Substitutions in a minibinder against a DUF3168 protein

A histidine on one of the target's strands stood out at this site, ringed by side chains from the first and third helices of a 77-residue minibinder. The target was a DUF3168 domain-containing protein from Eubacteriales.

Target sequence: MTLLRALVSRFSALLGDVYYEGTVPPDAPYPYAVVSAKIPAAFGGTGEITLCCYERGGDSHTRIAEKMARVMRFSGSLVHYGGGLALLQSPKCAIGHEKGGITVLRMTMAFTHYPNQCYSLRKEEFLC

Starting binder: NNEKEVAEIQKAYDAGDIARSKKLLERAKKEEERAARQLKKAKDEEERKRLKRQLRGALNSIFMLRLSIAVLEKEAN

The two are predicted to dock like this:
């Protein structure tokens, strides 16, 4: 399982429908969220996760506040994905508005990436 | 990777359960030791391949659990 797939799975449990950037169906019903990430290859490298929640309707401020609180509880959270792990920082949040009465919560989370390593068995023999 | 084990590690971390995370670490250490011993004895190519996957999986779990416990212990201070 990739880190992006693990992020989709975790955020779907909190937020409902979550998609990778560029994979939102044309008729996706509100509310939904979109996740993207810059994932460093280097062990201990710094990456960035962007999570955008899209809401429509009269309750949008309340729903946005609830979603923000759910994600904020992930502060300092580790995501384990089989190929390694990522340590998430607290999100930086911004609320904006788009056409059609749509409220957008954008959360940006820095993370540290710890991909699984190769392990030495003996001279020139490795588990990768 | 063993998706069930990764899910167990994640669940223990999410719950802040240091004791459970340490039990999972001990289980992974035992799996590592067993797979390493069996690999030293194994001659069949397919058995060796299976044991190498098991050993790698155990080592990955140990790494994940050590970091999880370190993070949880820092937050508990």
């Amino acid at each position: 399982m990739t880190l992006l797939r693990a992020l989709v799975s975790r955020f779907s449990a909190l937020l409902g429908d979550v998609y990778y950037e560029g994979t939102v169906p044309p008729d996706a019903p509100y509310p939904y969220a979109v996740v993207s990430a810059k994932i460093p290859a280097a062990f201990g490298g710094t990456g960035e996760i962007t999570l955008c929640c899209y809401e429509r309707g009269g309750d949008s401020h309340t729903r946005i506040a609830e979603k923000m609180a759910r994600v904020m509880r992930f502060s300092g959270s580790l995501v384990h994905y089989g190929g390694g792990l990522a340590l998430l920082q607290s999100p930086k949040c911004a609320i904006g508005h788009e056409k059609g009465g749509i409220t957008v919560l954008r959360m940006t989370m820095a993370f540290t990436h710890y991909p699984n390593q190769c392990y030495s068995l003996r001279k020139e023999e490795f588990l990768c | 990777n063993n998706e069930k084990e990764v899910a167990e590690i994640q669940k223990a971390y999410d719950a802040g359960d240091i004791a459970r995370s340490k039990k999972l670490l001990e289980r992974a250490k035992k799996e590592e030791e067993r797979a390493a011993r069996q690999l030293k004895k194994a001659k069949d190519e397919e058995e060796r391949k299976r044991l190498k996957r098991q050993l790698r999986g155990a080592l990955n779990s140990i790494f994940m659990l050590r970091l999880s416990i370190a993070v949880l212990e820092k937050e508990a201070n």

Every structure and outcome here came from computation, so each is a plausible prediction that has not been checked by measurement.

That histidine was His80. The binder's first helix lay along its strand, while the third crossed a hydrophobic patch formed by the target's Phe43, Leu78, Leu85 and Tyr114 and reached its C-terminal stretch around Tyr119.

Trial 1 made V6I in the first helix, where valine touched the target's His80 and Tyr81. Relative to the starting design, V6I strengthened the predicted association. Isoleucine kept both neighbors and also reached the target's Gly82, so its extra carbon may have filled a little space beside the loop. This variant became the running best.

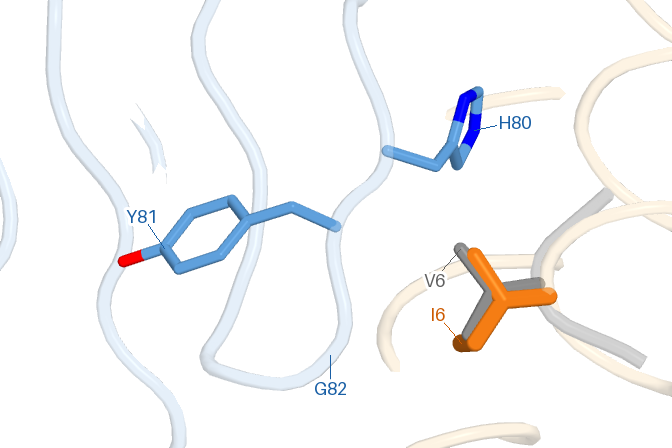
V6I beside the target's His80, Tyr81 and Gly82, with the old side chain gray, the new one orange and target residues blue. Dashes in these pictures mark polar contacts in a single prediction; a bond that most other predictions lack is treated as absent in the text.

Trial 2 paired A36R in the second helix with E75K in the third. The alanine had no lasting target contact, and the glutamate only grazed the target's Gly76. Predicted affinity improved, and both substitutions were carried forward. Arg36 brushed the target's Leu121, while Lys75 hydrogen-bonded to the backbone of Gly76. Lysine can donate to a carbonyl as a charged glutamate cannot, which may have helped, although the two effects were not separated.

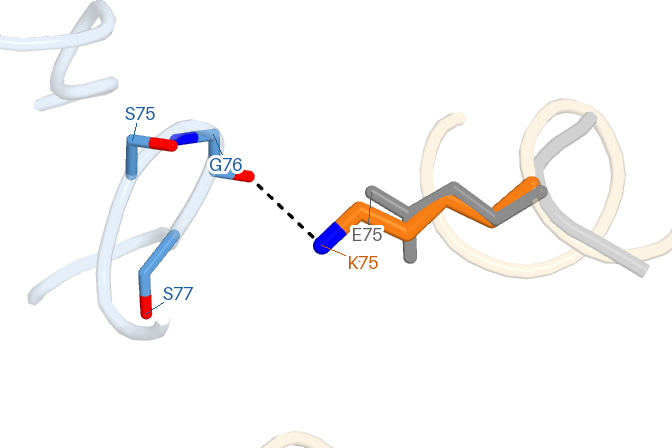
E75K beside the target's Ser75, Gly76 and Ser77.

Trial 3 combined Q10Y and I18P. The binder's Gln10 lay against the target's Arg10 and His80, hydrogen-bonding to the histidine side chain and the backbone of Leu78 and His80. Ile18, in the binder's second helix, had no steady partner on the target. Against the running best, the variant lost heavily on predicted affinity. It could not be placed reliably. Removing the amide or putting proline into a helix could each have been responsible.

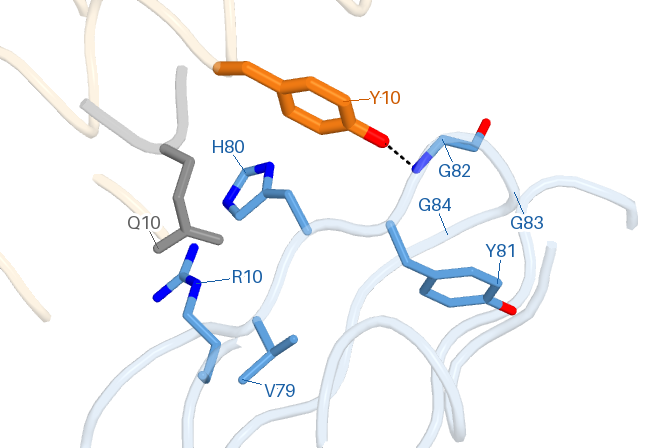
Q10Y near the target's Arg10 and the stretch from Val79 to Gly84.

Trial 4 introduced A35V, A42S and S68V. Neither alanine, in the second helix and a loop respectively, consistently met the target, whereas Ser68 in the third helix hydrogen-bonded to the target's His80. Predicted binding went down sharply, and no trustworthy arrangement emerged. Valine lacks the hydroxyl for that bond, making S68V a plausible but unproven cause.

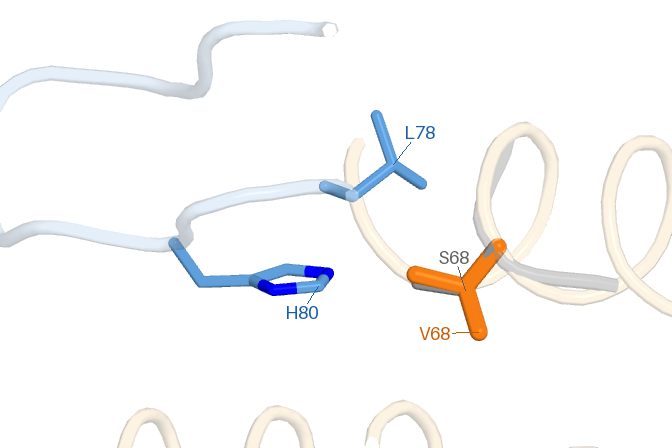
S68V laid onto the earlier design's pose, with the target's Leu78 and His80.

Trial 5 made L55M in the third helix, where leucine rested against the target's Leu127. Relative to the running best, L55M greatly weakened the modelled association. Methionine still touched Leu127 and added the target's Leu121, so the contacts did not explain the loss. Its more flexible chain may have been costlier to hold in place.

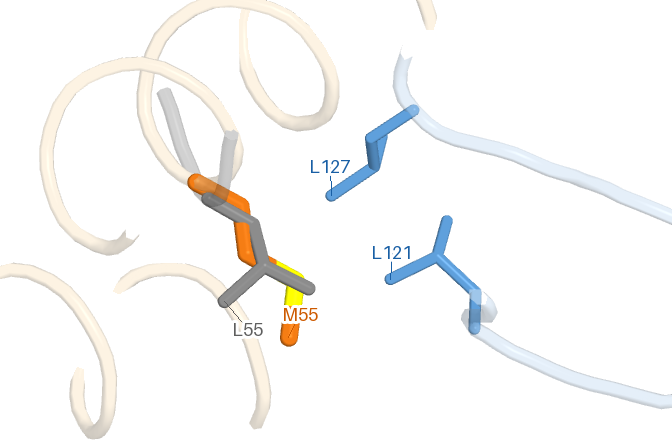
L55M with the target's Leu121 and Leu127.

Trial 6 made N60K, replacing a third-helix asparagine that touched the target's Asn116 and hydrogen-bonded to Tyr119. Predicted affinity was severely compromised. Lysine stayed against Asn116 but made no bond to Tyr119. A long, charged side chain probably suited this polar loop less well than a compact, neutral amide.

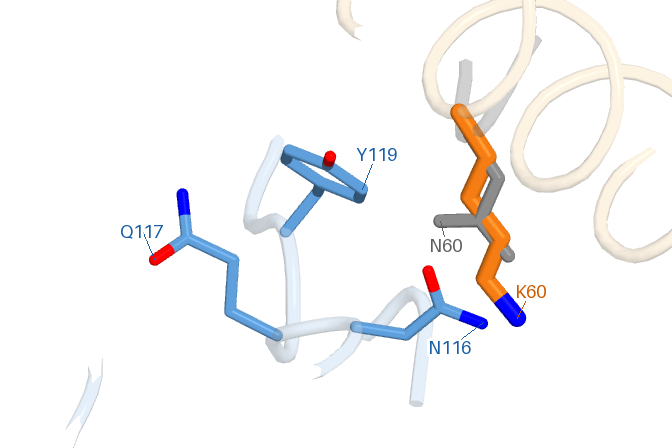
N60K beside the target's Asn116, Gln117 and Tyr119.

Trial 7 combined D14E, L59K and L67F. In the first helix, Asp14 formed a salt bridge with the target's Arg10. In the third, Leu59 met the target's Tyr119 through packing and a backbone hydrogen bond, and Leu67 covered the target's Leu78, Leu85 and Tyr114. The variant lost to the running best by a wide margin in predicted affinity. Glu14 kept the salt bridge and Phe67 kept the same neighbors, but Lys59 lay against the target's Cys118 instead. The binder's Phe63 gained contact with the target's Asn116, while its Lys52 and Leu55 left the target's Leu127, and Lys52 lost a salt bridge to the target's Glu125. The charge at position 59 may have loosened this end, though the bulkier ring could also have contributed.

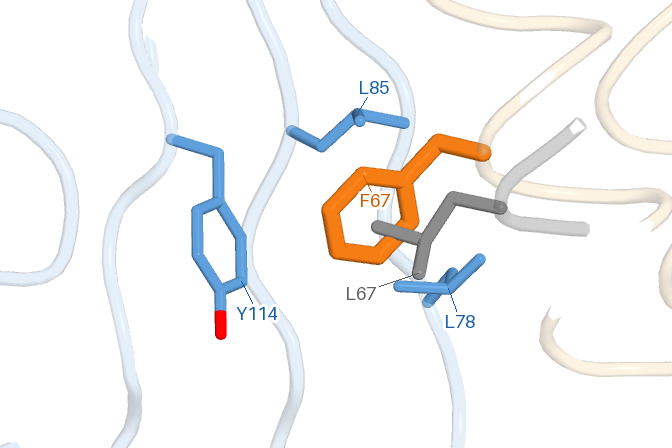
L67F against the target's Leu78, Leu85 and Tyr114.

Trial 8 made M64I in the third helix, where methionine nestled against the target's His80, Gly84 and Leu85. Computed binding fell steeply, leaving no dependable placement to inspect. Isoleucine is also hydrophobic, but it is shorter and branches near the backbone, so the site probably needed methionine's reach and pliability.

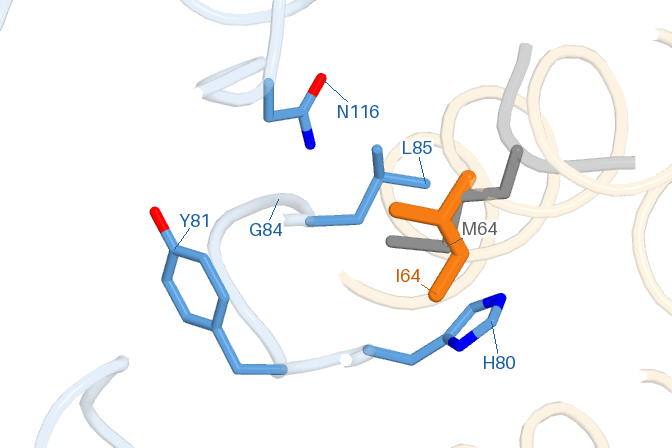
M64I among the target's His80, Tyr81, Gly84, Leu85 and Asn116.

Trial 9 made L67P, replacing the leucine that covered the target's Leu78, Leu85 and Tyr114. This left the predicted association far weaker than that of the running best. Proline retained only Leu85. The binder's Ile6, Asn60 and Phe63 gained contacts, but its Lys52 and Arg56 parted from the target's Leu127, and the salt bridge to the target's Glu125 disappeared. Proline likely both uncovered the hydrophobic patch and strained the helix.

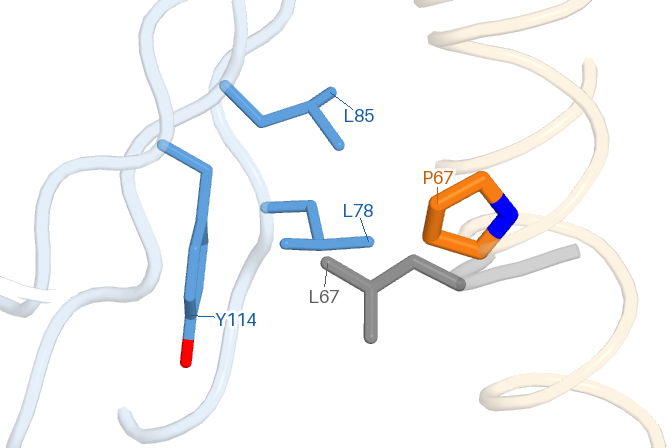
L67P with the target's Leu78, Leu85 and Tyr114.

Trial 10 combined I6V, Y13V and L55I. The binder's Ile6 touched the target's His80 and Tyr81, and its Leu55 touched the target's Leu127. Tyr13, in the first helix, lay over the target's Ser77, Leu78 and His80 and hydrogen-bonded to the backbone of Gly76 and Leu78. Predicted affinity improved, and this became the running best. Val6 now met the target's His80 and Gly82, Val13 only its Leu78, and Ile55 its Leu121. The binder's Arg56 settled against the target's Cys118 and Leu121 and bonded to the backbone of Tyr119. Meanwhile, the binder's Gln10 and Lys52 left the target's Arg10 and Leu127 respectively, and its Asn60 lost the bond to Tyr119. Repacking around Leu121 may have outweighed these losses, but no single substitution could be credited.

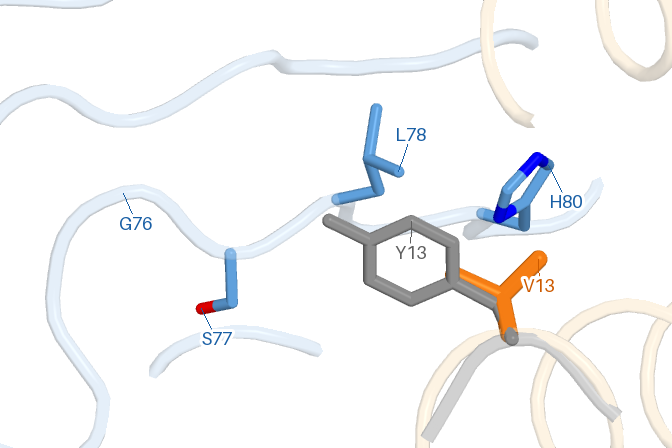
Y13V beside the target's Gly76, Ser77, Leu78 and His80.

Trial 11 paired L59E with S68L, replacing the leucine against the target's Tyr119 and the serine bonded to its His80. Against the running best, the variant lost badly on modelled affinity. The binder sat differently, with Leu68 against the target's His80 and Leu85 and Glu59 lacking a stable partner. Either the new charge or the missing hydroxyl could have dislodged it.

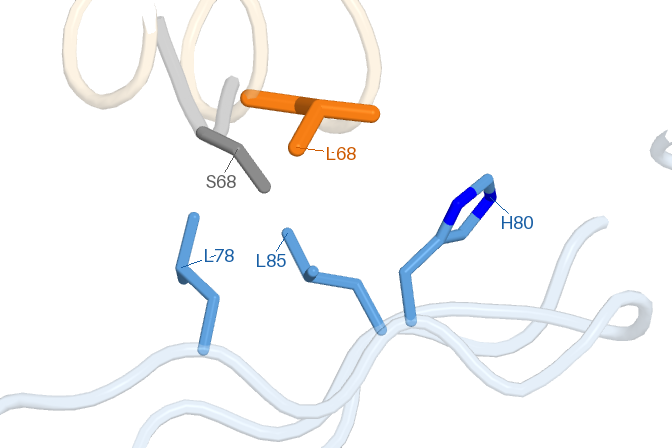
S68L with the target's Leu78, His80 and Leu85.

Trial 12 introduced V13Y, I55V and R56Y. Val13 touched the target's Leu78, Ile55 its Leu121, and Arg56 its Cys118, Leu121 and Tyr119 backbone. Predicted binding dropped a long way. The binder shifted, and although Tyr13 recovered much of its old footing and Val55 and Tyr56 kept their packing partners, the bond from position 56 to Tyr119 was gone. Among other rearrangements, the binder's Lys52 left the target's Leu121 and its Leu59 left Tyr119. Losing the arginine may have mattered, but its effect was not isolated.

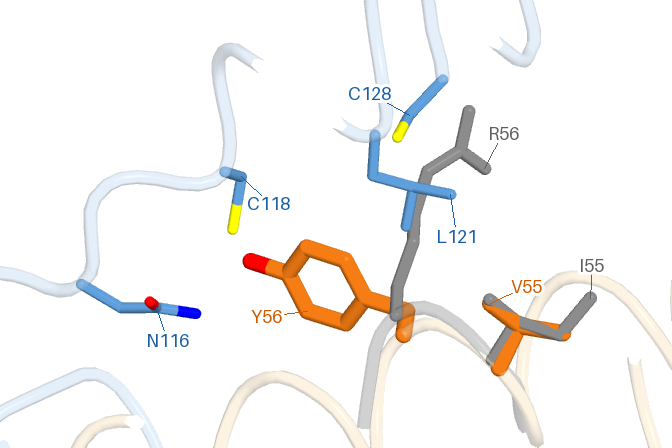
R56Y and I55V near the target's Asn116, Cys118, Leu121 and Cys128, with the old binder laid onto the new pose.

Trial 13 combined L59E and S68V, again replacing partners of the target's Tyr119 and His80. Relative to the running best, the pair greatly weakened the predicted association. No reliable complex emerged. A smaller hydrophobe at position 68 evidently offered no rescue alongside the glutamate, though the blame could not be divided.

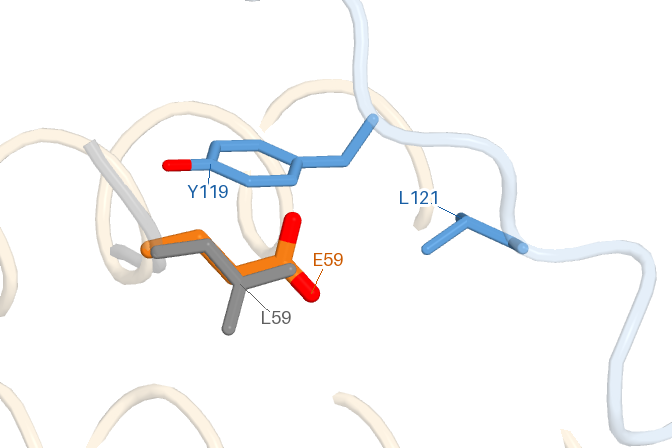
L59E laid onto the earlier design's pose, with the target's Tyr119 and Leu121.

Trial 14 made K52I in the third helix, where lysine now leaned on the target's Leu121. Expected affinity was badly compromised. Isoleucine kept that contact, but the binder's Arg56 lost its own with Leu121. So small a change hardly explained the result, although removing a positive charge near the target's Glu125 might have contributed.

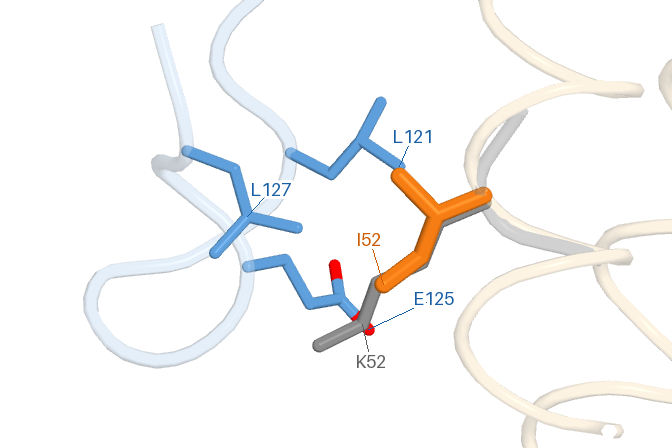
K52I near the target's Leu121, Glu125 and Leu127.

Trial 15 combined V6T, V13Y and V71I. Val6 touched the target's His80 and Gly82, Val13 its Leu78, and Val71, in the third helix, its Leu78 and Leu87. The variant fell far behind the running best on predicted affinity. Thr6 traded Gly82 for the target's Tyr81, Tyr13 again spread along the strand, and the binder's Gln10 regained the target's Arg10. However, Ile71 lost Leu87, and the binder's Lys75 lost its bond to the target's Gly76. The larger side chains may have crowded each other around Leu78, though threonine's polarity could also have hurt.

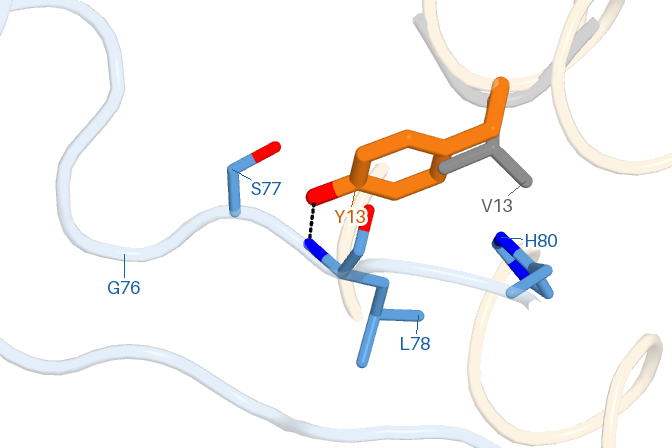
V13Y beside the target's Gly76, Ser77, Leu78 and His80.

Trial 16 made S68W, replacing the serine hydrogen-bonded to the target's His80. Predicted binding went down sharply, and the binder's position became uncertain. The indole was probably too large for the space. Since the valine and leucine variants also fared poorly, albeit with other substitutions present, both small size and the hydroxyl likely mattered.

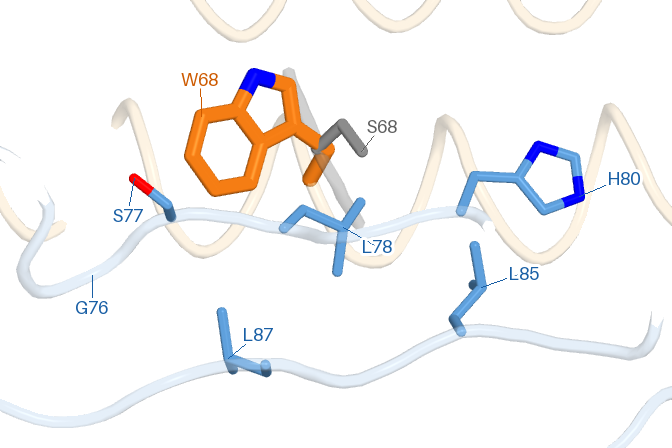
S68W among the target's Gly76, Ser77, Leu78, His80, Leu85 and Leu87.

The best design overall came from trial 10 and was predicted to bind far better than the start. It carried Y13V, A36R, L55I and E75K, with position 6 back at valine.

Final binder: NNEKEVAEIQKAVDAGDIARSKKLLERAKKEEERARRQLKKAKDEEERKRLKRQIRGALNSIFMLRLSIAVLEKKAN

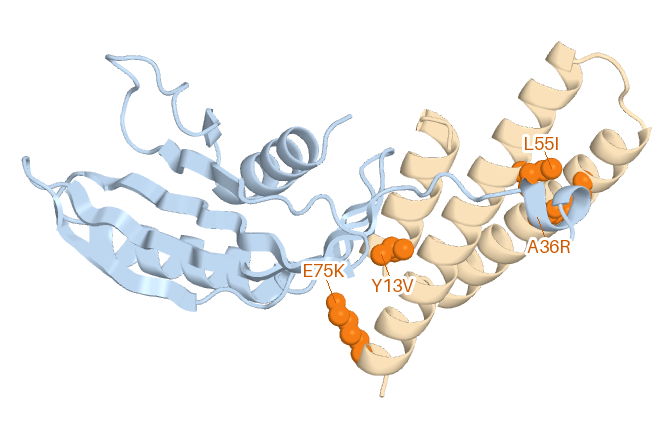
The final complex, with the target pale blue, the binder pale orange and side chains that differ from the start as orange spheres.

Around the target's His80 and its strand, the predictions favored a binder with aliphatic side chains at positions 6, 9 and 13, glutamine at 10 to bond with the backbone, and a small hydroxyl at 68. The hydrophobic patch was covered by the binder's Phe63, Met64, Leu67 and Val71. Along the target's C-terminal stretch, the preferred binder offered Ile55 and Leu59 for packing, a neutral amide at 60, and the long basic chains of Lys52 and Arg56. At the edges, its Asp14 and Lys75 paired with the target's Arg10 and Gly76 backbone.

The predictions disfavored proline within the binder's helices, bulk at 68, lysine at 60, isoleucine at 52 and, less certainly, charge at 59. Even methionine at 55 and isoleucine at 64 were costly, suggesting that this target cared about a side chain's shape as well as its hydrophobicity.